Design review: an antibody Fv against an Actinokineospora AMIN-like domain protein

The target is an AMIN-like domain-containing (lipo)protein from Actinokineospora, possibly a single domain of it.

Target sequence: MTTLTALTAIRVGRHETFDRVVLDFTGPVPQVAHEFTDELISDPSGEIEWLTGSEFIQLTLQPAAAHDDAGNPTFPGPRKFRTRELANVQAVVVDGDFEGVLSVGLGLRVRTSVKVFDLASPNRLVIDVAH

Starting Fv, numbered sequentially along each chain: VH: QVQLVQSGAEVKKPGASVKVSCKASGYTFTEFRISWVRQAPGQGLEWMGVIRHDGDTEYAQKLQGRVTMTTDTSTSTAYMELRSLRSDDTAVYYCARNFKHYLDVWGQGTTVTVSS VL: DIQMTQSPSSLSASVGDRVTITCRASEDIRIRLSWYQQKPGKAPKLLIYAAKLRQTGVPSRFSGSGSGTDFTLTISSLQPEDFATYYCQQSRKPSTFGQGTKLEIK

Modelled complex:
């Protein structure tokens, strides 16, 4: 039984050796793929998405959305925002929300190691980016 | 329901041109690019190029100069024209919708036969 | 152009077998690799994109892995409907397909 989960929040926290970005979901945490890239790409057009940063992580999440069945946003924050409290992650963008595919970009000061894992209670995806 | 429906089979002589249509339905046509892929009998898939609704295109280098891709947004239709046909252009021609760079929905294919 | 090389070109297997098909790129394509299934007389069908994400409606027995230049499609328990030809495709640069792998019933 496939359930379309919805993004409800993007939370950030600075830790001693890494920055943490957390994506909260209404239901099951989606499959995720990520890549380091020189440029972020908007869905579905494939056009370059401009974001603060020297290096970027493109996340692709499926099945997921950032809107409900009526089309109303479930994520109340801005599509693009700065993360001034973090050491390496400089900005976040939701660069795709289309047909059950959710795309999120991270702008970094420098390319470092990244760890991606999910947690429950609440359902959330965690992205830890080393300083 | 997302669909791509292509025009019917074509028989052409060497030196002629062929124009295949691909009508999209079930989604907002201008939000996605359309790729064209062909497959010669018994062979693998060959990417031909991609077009965006505003006319922005990228063609496979092998076909540059012989292929033209266009769209008509009022009918949600993409077109692929291949000129100066040769016998080795005999193939099934597919259109496919790009989600980013991936081909998530395909047309049924159009057989083009080039013979003297 | 980035060359995509699939192995093997063909294989025979029985229902219930675990099957592995590989794809190698001539240069780094990050995770910009997709897998397609094609049955005779039919259009290809997207199975896996971004190296490991299953397309909607694709059974969980299909899985993808890899990054950089080496990629794998695995079918964990082969079903009768899985006998087909499989293609990989890179999408980092102008797109190219692997030559295909024909999976036949033994």
């Amino acid at each position: 039984m496939t359930t379309l989960t919805a993004l409800t929040a993007i939370r950030v926290g600075r830790h001693e050796t890494f920055d943490r970005v957390v994506l909260d979901f209404t239901g099951p945490v989606p499959q995720v793929a990520h890549e380091f890239t020189d440029e972020l790409i908007s869905d579905p057009s494939g056009e370059i998405e401009w974001l603060t940063g020297s290096e970027f992580i493109q996340l692709t999440l499926q099945p997921a959305a950032a809107h409900d069945d009526a089309g109303n946003p479930t994520f109340p924050g801005p599509r693009k925002f700065r993360t001034r409290e973090l050491a390496n992650v400089q900005a976040v963008v939701v660069d795709g929300d289309f047909e059950g595919v959710l795309s999120v970009g991270l702008g970094l000061r420098v390319r470092t190691s990244v760890k991606v894992f999910d947690l429950a209670s609440p359902n959330r995806l965690v992205i830890d980016v080393a300083h | 329901q997302v669909q791509l429906v292509q025009s019917g089979a074509e028989v052409k002589k060497p030196g002629a041109s062929v124009k295949v249509s691909c009508k999209a339905s079930g989604y907002t046509f201008t939000e996605f690019r359309i790729s064209w892929v062909r497959q010669a009998p018994g062979q693998g898939l060959e990417w031909m190029g991609v077009i965006r609704h505003d006319g922005d295109t990228e063609y496979a280098q092998k076909l540059q100069g012989r292929v033209t891709m266009t769209t008509d947004t009022s009918t949600s239709t993409a077109y692929m024209e291949l000129r100066s046909l040769r016998s080795d252009d005999t193939a099934v021609y597919y259109c496919a919708r790009n989600f980013k760079h991936y081909l998530d929905v395909w047309g049924q294919g159009t057989t083009v036969t080039v013979s003297s | 152009d980035i060359q995509m090389t699939q192995s093997p070109s063909s294989l025979s297997a029985s229902v219930g077998d675990r099957v592995t098909i590989t794809c190698r790129a001539s240069e780094d394509i990050r995770i910009r690799l997709s897998w397609y299934q094609q049955k005779p007389g039919k259009a290809p069908k997207l199975l896996i994109y971004a190296a490991k994400l299953r397309q909607t409606g694709v059974p969980s027995r299909f899985s993808g892995s890899g990054s950089g230049t080496d990629f794998t499609l695995t079918i964990s328990s082969l079903q009768p409907e899985d006998f087909a030809t499989y293609y990989c495709q890179q999408s980092r640069k102008p797109s190219t397909f692997g030559q295909g792998t024909k999976l036949e019933i033994k």

All structures and changes in binding described here are computed predictions, not measurements.

Round 1 makes the swap VH H53K in CDR-H2 of the starting design. Toward the target, the variant is predicted to be the stronger binder. The histidine has no stable contact, whereas the lysine forms a salt bridge with target E47. That residue lies in an acidic loop, and a longer, positively charged side chain is probably better able to reach and pair with it. The variant becomes the template, the best design so far and the base for further swaps.

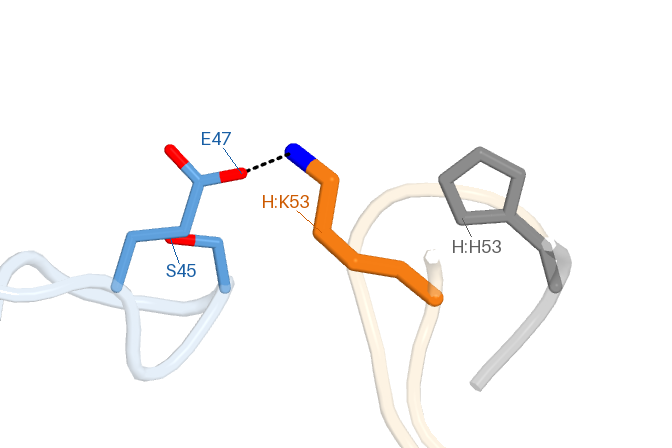
VH H53K near target S45 and E47, with the old binder laid onto the new pose; in the close-ups the old side chain is gray, the new one orange and target residues blue. These views use one predicted model apiece and draw its polar contacts as dashes; the discussion ignores those that don't recur across predictions.

Round 2 tries VL I31T in CDR-L1, and the model suggests that it lowers affinity. The isoleucine rests against target A33, H34 and E35 along a strand. Threonine gives up that packing for a hydrogen bond to target E35. Elsewhere, VH R33 gains a hydrogen bond to the target S45 backbone, and VL R30 gains contacts with target T37 and D38. These additions apparently do not make up for the lost nonpolar cover over the strand, and I31 stays.

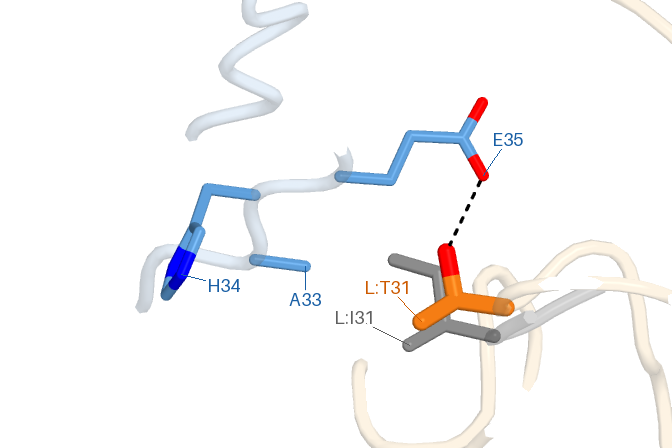
VL I31T beside target A33, H34 and E35.

Following VL Q55N in round 3, predicted binding is essentially unaltered. This CDR-L2 glutamine only grazes target Q62, and so does the asparagine. Shortening an amide side chain at the edge of the interface seems to matter little. The template keeps Q55.

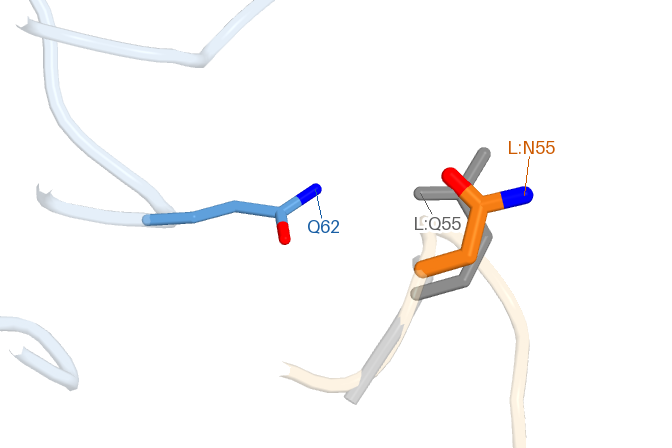
VL Q55N beside target Q62.

Round 4 is VH Y102W in CDR-H3, which in the model seems to help binding. The tyrosine has no lasting contact, and the tryptophan just brushes target T60. More changes around it: VH K100 now packs against target I41 and makes a backbone-to-backbone hydrogen bond with target P44, while VH R33 bonds to the target S45 backbone. Since the larger ring touches so little, it may act indirectly, by settling the heavy-chain loops against the target. W102 joins the template.

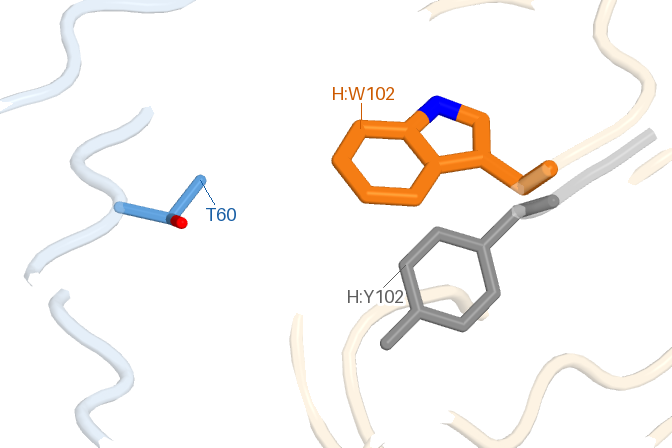
VH Y102W beside target T60.

After VL R32S in round 5, the binder is expected to hold the target more loosely than the template does. The CDR-L1 arginine both lies against target E35 and forms a salt bridge with it. Serine is short and uncharged, and keeps neither interaction. VH E31 also shifts, losing its backbone hydrogen bond with target S45 and picking up contact with target F98. The lost charge pair is the simplest explanation, and R32 is retained.

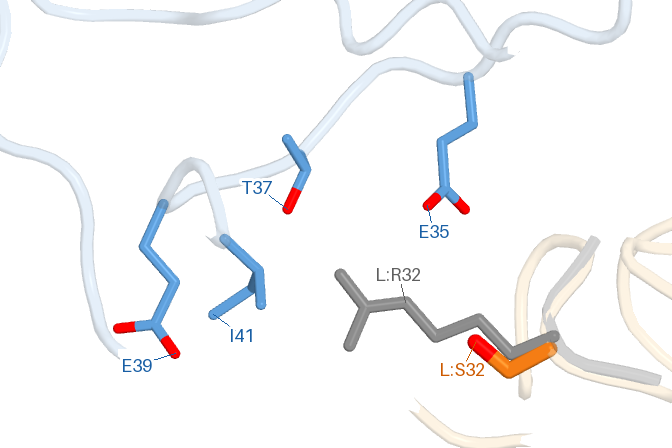
VL R32S with target E35, T37, E39 and I41.

Round 6 builds VH K100Y from the template, and it is predicted to be a much weaker binder. In the template, this CDR-H3 lysine packs against target I41, forms a salt bridge with target D43, and hydrogen bonds to target S103 and, through its backbone, to target P44. The model cannot place the variant with confidence, so there are no new contacts to read. One possibility is that a rigid aromatic ring does not fit where a flexible chain can thread. The swap is dropped.

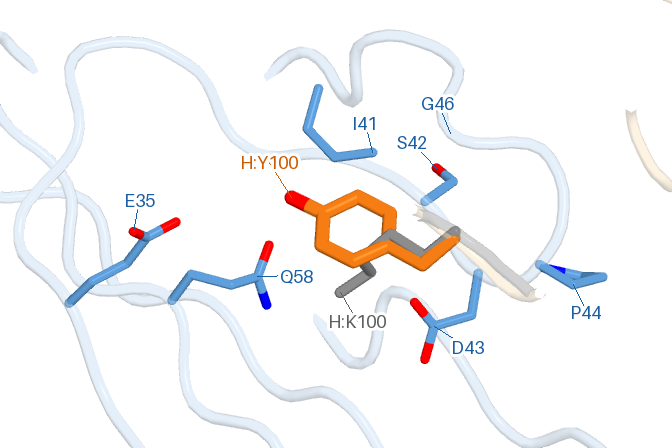
VH K100Y, with the variant laid onto the earlier design's pose, among target E35, I41, S42, D43, P44, G46 and Q58.

Round 7 pairs VH W102L with VH D104Y, both in CDR-H3, and the model suggests that they leave affinity lower than before. Position 104 looks improved on paper, since an aspartate uncomfortably near target E99 becomes a tyrosine that hydrogen bonds to it. Leucine at 102, however, loses the light touch on target T60. VH K100 moves from target I41 to T60, and VH E31 and R33 both lose their bonds to the target S45 backbone, although VL Y49 and Q55 gain hydrogen bonds to target Q62. This partly undoes what arrived with W102, but the blame cannot be divided between the swaps. Neither is kept.

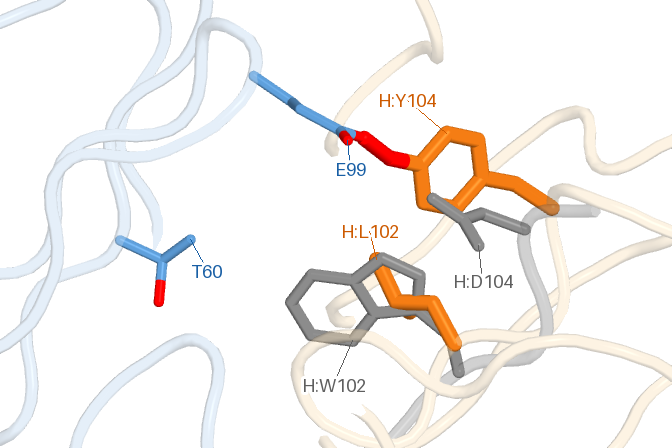
VH D104Y and W102L with target T60 and E99.

Following VL K52Q in round 8, computed binding stays about where it was. Both side chains at this CDR-L2 position hydrogen bond to the backbone of target V32, and only the lysine also leans on target A33. The position therefore seems to need a hydrogen-bond donor of sufficient reach, with the charge being optional. The template remains unchanged.

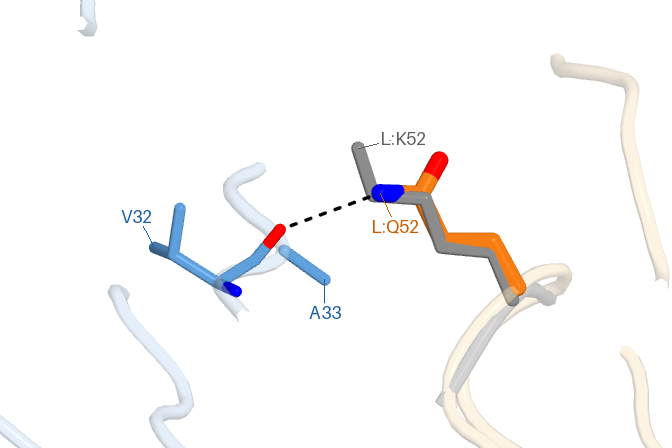
VL K52Q beside target V32 and A33.

Round 9 combines VH R33N in CDR-H1 with VH R52Y in CDR-H2, and the pair seems to hurt predicted binding. Asparagine preserves the arginine's hydrogen bond to the target S45 backbone. VH R52, which pairs with target E47 in the starting design, has no stable contact in this template, and the tyrosine finds none either. VH E31 trades its backbone bond with target S45 for packing on target F98, and VH K53 comes to rest against target S45. Removing positive charge near an acidic loop could be the cost, though this round does not separate the swaps. Both are set aside.

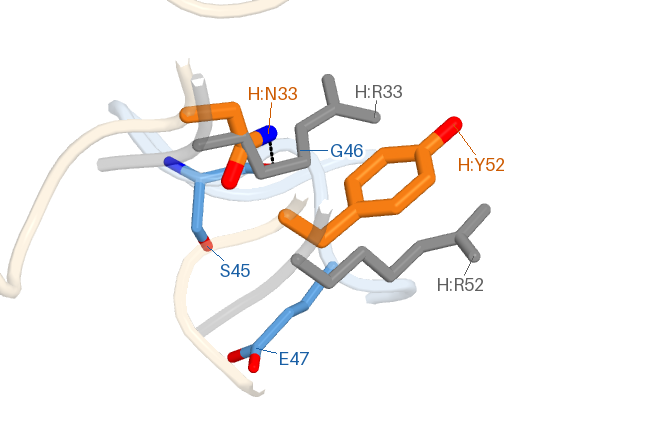
VH R33N and R52Y with target S45, G46 and E47.

After VH R52Y alone in round 10, the modelled hold on the target is looser than the template's. Neither residue makes a persistent contact, so the contacts do not explain the loss. The arginine may contribute a longer-range attraction to target E47 or support the shape of its own loop. This swap could be enough to account for round 9, which leaves the effect of R33N unknown. R52 stays.

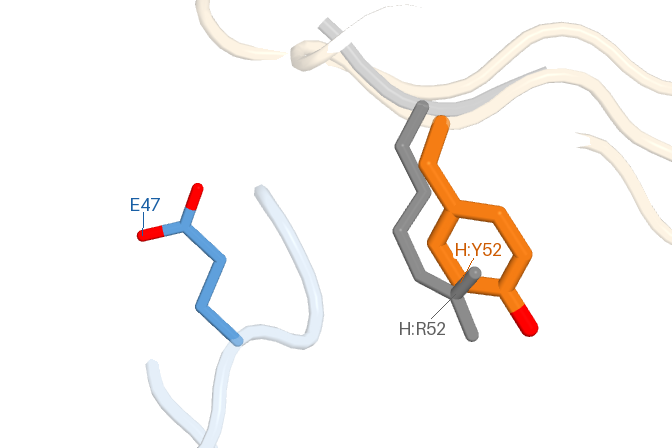
VH R52Y near target E47.

Round 11 builds a variant with VH F32Y and VH F99L, predicted to be far weaker than the template. In CDR-H1, the tyrosine keeps the packing on target P44 and adds a hydrogen bond to target E99. In CDR-H3, F99 sits against target D43, P44, F98 and V101, and leucine reaches only V101. VH R33 also loses its bond to the target S45 backbone, and VH K100 loses its hold on target I41 and P44. A broad aromatic ring can span this largely nonpolar patch as leucine cannot, which makes F99L the likelier cause, though it is not isolated. The template keeps both phenylalanines.

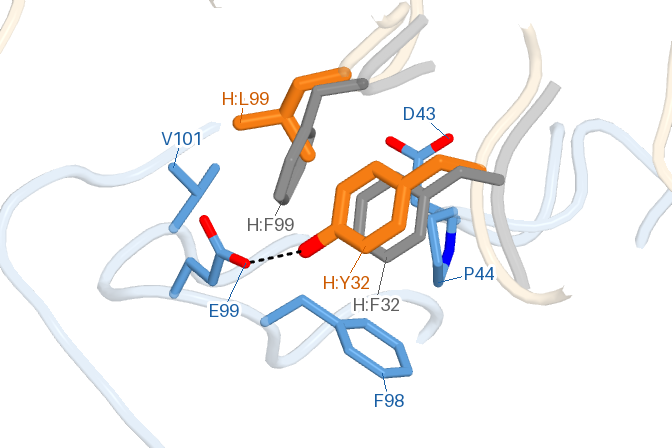
VH F99L and F32Y with target D43, P44, F98, E99 and V101.

Round 12 tries VL L53K, and the model suggests a steep fall in affinity. The CDR-L2 leucine nestles against target Q31, V32, A33 and T60, and with lysine no reliable pose emerges. None of those target residues is acidic, so the likely problem is a charge forced into a close-packed site without a partner. L53 is retained.

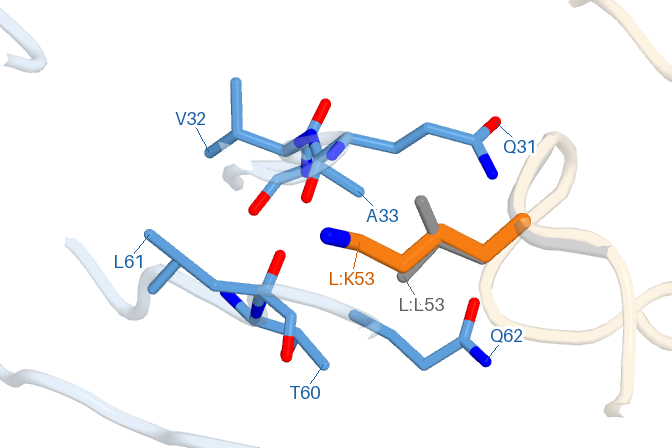
VL L53K, with the variant laid onto the earlier design's pose, among target Q31, V32, A33, T60, L61 and Q62.

Following VH K100A and VL Y49K together in round 13, predicted binding is enhanced. Alanine gives up the lysine's contacts with target I41, D43 and S103 but keeps the backbone hydrogen bond with target P44. At framework position VL 49, tyrosine's packing on target Q62 gives way to a hydrogen bond from lysine, and VL R30 gains a salt bridge with target E35. Neither swap can take the credit alone. The salt bridge to target D43 is evidently dispensable in this setting, which suggests that round 6 has more to do with tyrosine's bulk than with the missing charge. Both swaps enter the template.

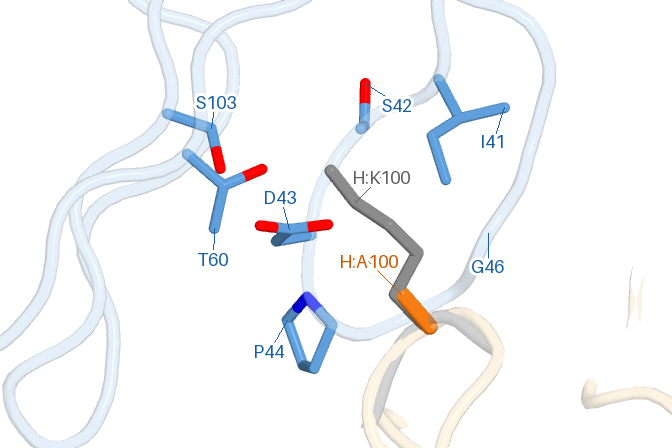
VH K100A with target I41, S42, D43, P44, G46, T60 and S103.

Round 14 brings VH R33P in CDR-H1 and VH H101W in CDR-H3, which together seem to help binding in the model. Proline replaces the arginine's hydrogen bond with packing against target S45. Tryptophan only skims target I41, where histidine made firmer contact, but neighboring VH W102 now packs against target V101. There are apparent costs, as VH K53 loses its salt bridge with target E47 and VH D54 comes near that same acid. Closer nonpolar fit, perhaps with a stiffer CDR-H1, may outweigh them, but the contacts give only a partial account and do not single out either swap. Both are carried forward.

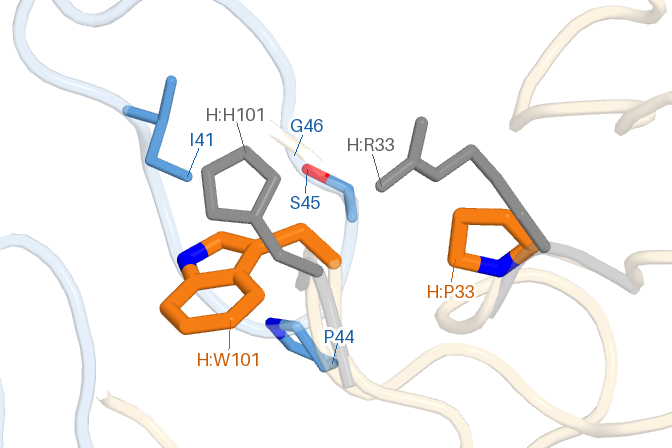
VH R33P and H101W with target I41, P44, S45 and G46.

After VH F99L and VL R54Q in round 15, the binder is predicted to hold the target far more loosely than the template does. Beforehand, F99 covers target D43, P44, F98 and V101, while R54 in CDR-L2 has only glancing contact with target Q31 and Q62. The variant yields no trustworthy pose. F99L is common to this round and round 11, so the missing ring is the main suspect, although it is never tested alone. Neither swap is adopted.

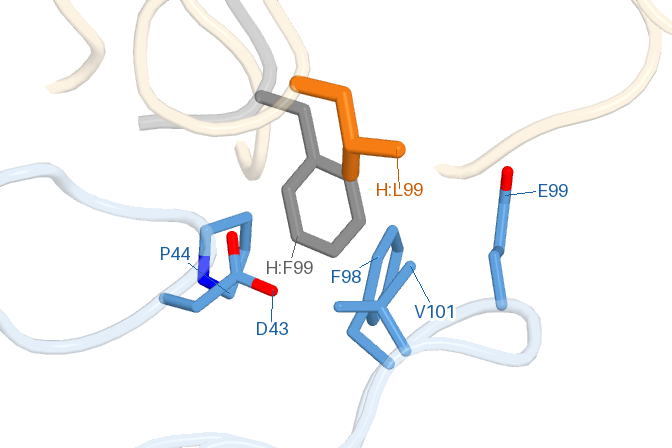
VH F99L with target D43, P44, F98, E99 and V101.

The best design overall is the template from round 14, carrying VH R33P, H53K, K100A, H101W and Y102W with VL Y49K. It is predicted to bind much better than the starting design, and its interface is modelled with confidence.

Final Fv: VH: QVQLVQSGAEVKKPGASVKVSCKASGYTFTEFPISWVRQAPGQGLEWMGVIRKDGDTEYAQKLQGRVTMTTDTSTSTAYMELRSLRSDDTAVYYCARNFAWWLDVWGQGTTVTVSS VL: DIQMTQSPSSLSASVGDRVTITCRASEDIRIRLSWYQQKPGKAPKLLIKAAKLRQTGVPSRFSGSGSGTDFTLTISSLQPEDFATYYCQQSRKPSTFGQGTKLEIK

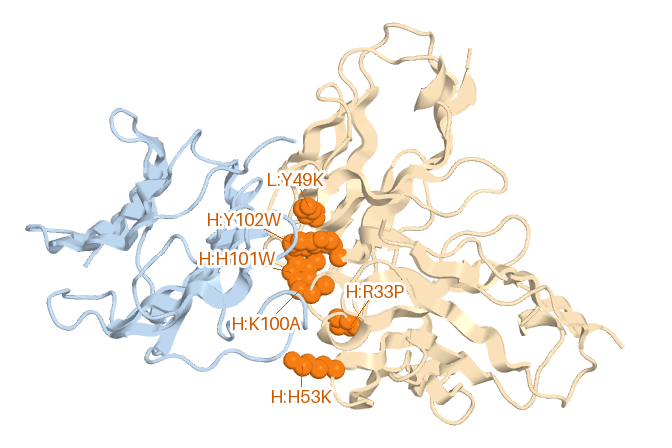
The whole final complex, with the target in pale blue, the binder in pale orange and side chains that differ from the start as orange spheres.

The predictions favor a binder that covers two target surfaces with well-fitted nonpolar side chains. On the patch around target P44, F98 and V101, they favor an aromatic ring at VH 99, flanked by VH F32 and W102. Along the target strand from Q31 to E35, they favor aliphatic residues at VL 31 and 53. The target loop at P44 and S45 is held through backbone hydrogen bonds from VH A100 and E31, with packing from VH P33. Small A100 and bulky VH W101 each suit the model, though both are known only from paired swaps.

Around this core, the predictions favor positive charge facing the target's acids: VL R30 and R32 at target E35, VH R97 at target E99, and VH R52 and K53 near target E47, even though neither of the last two forms a salt bridge in the final model. Hydrogen-bond donors suit the target V32 backbone, where lysine or glutamine serves at VL 52, and target Q62, which is met by VL K49 and T56. VL 55 accepts either amide tried.

The changes to avoid, on these predictions, are tyrosine at VH 100 or 52, lysine at VL 53, small polar residues at VL 31 or 32 and, very probably, loss of the ring at VH 99. A new hydrogen bond is a poor trade when it comes with lost packing. VH D54 and D104 still sit near target E47 and E99, and whether relieving either repulsion alone would help remains untested.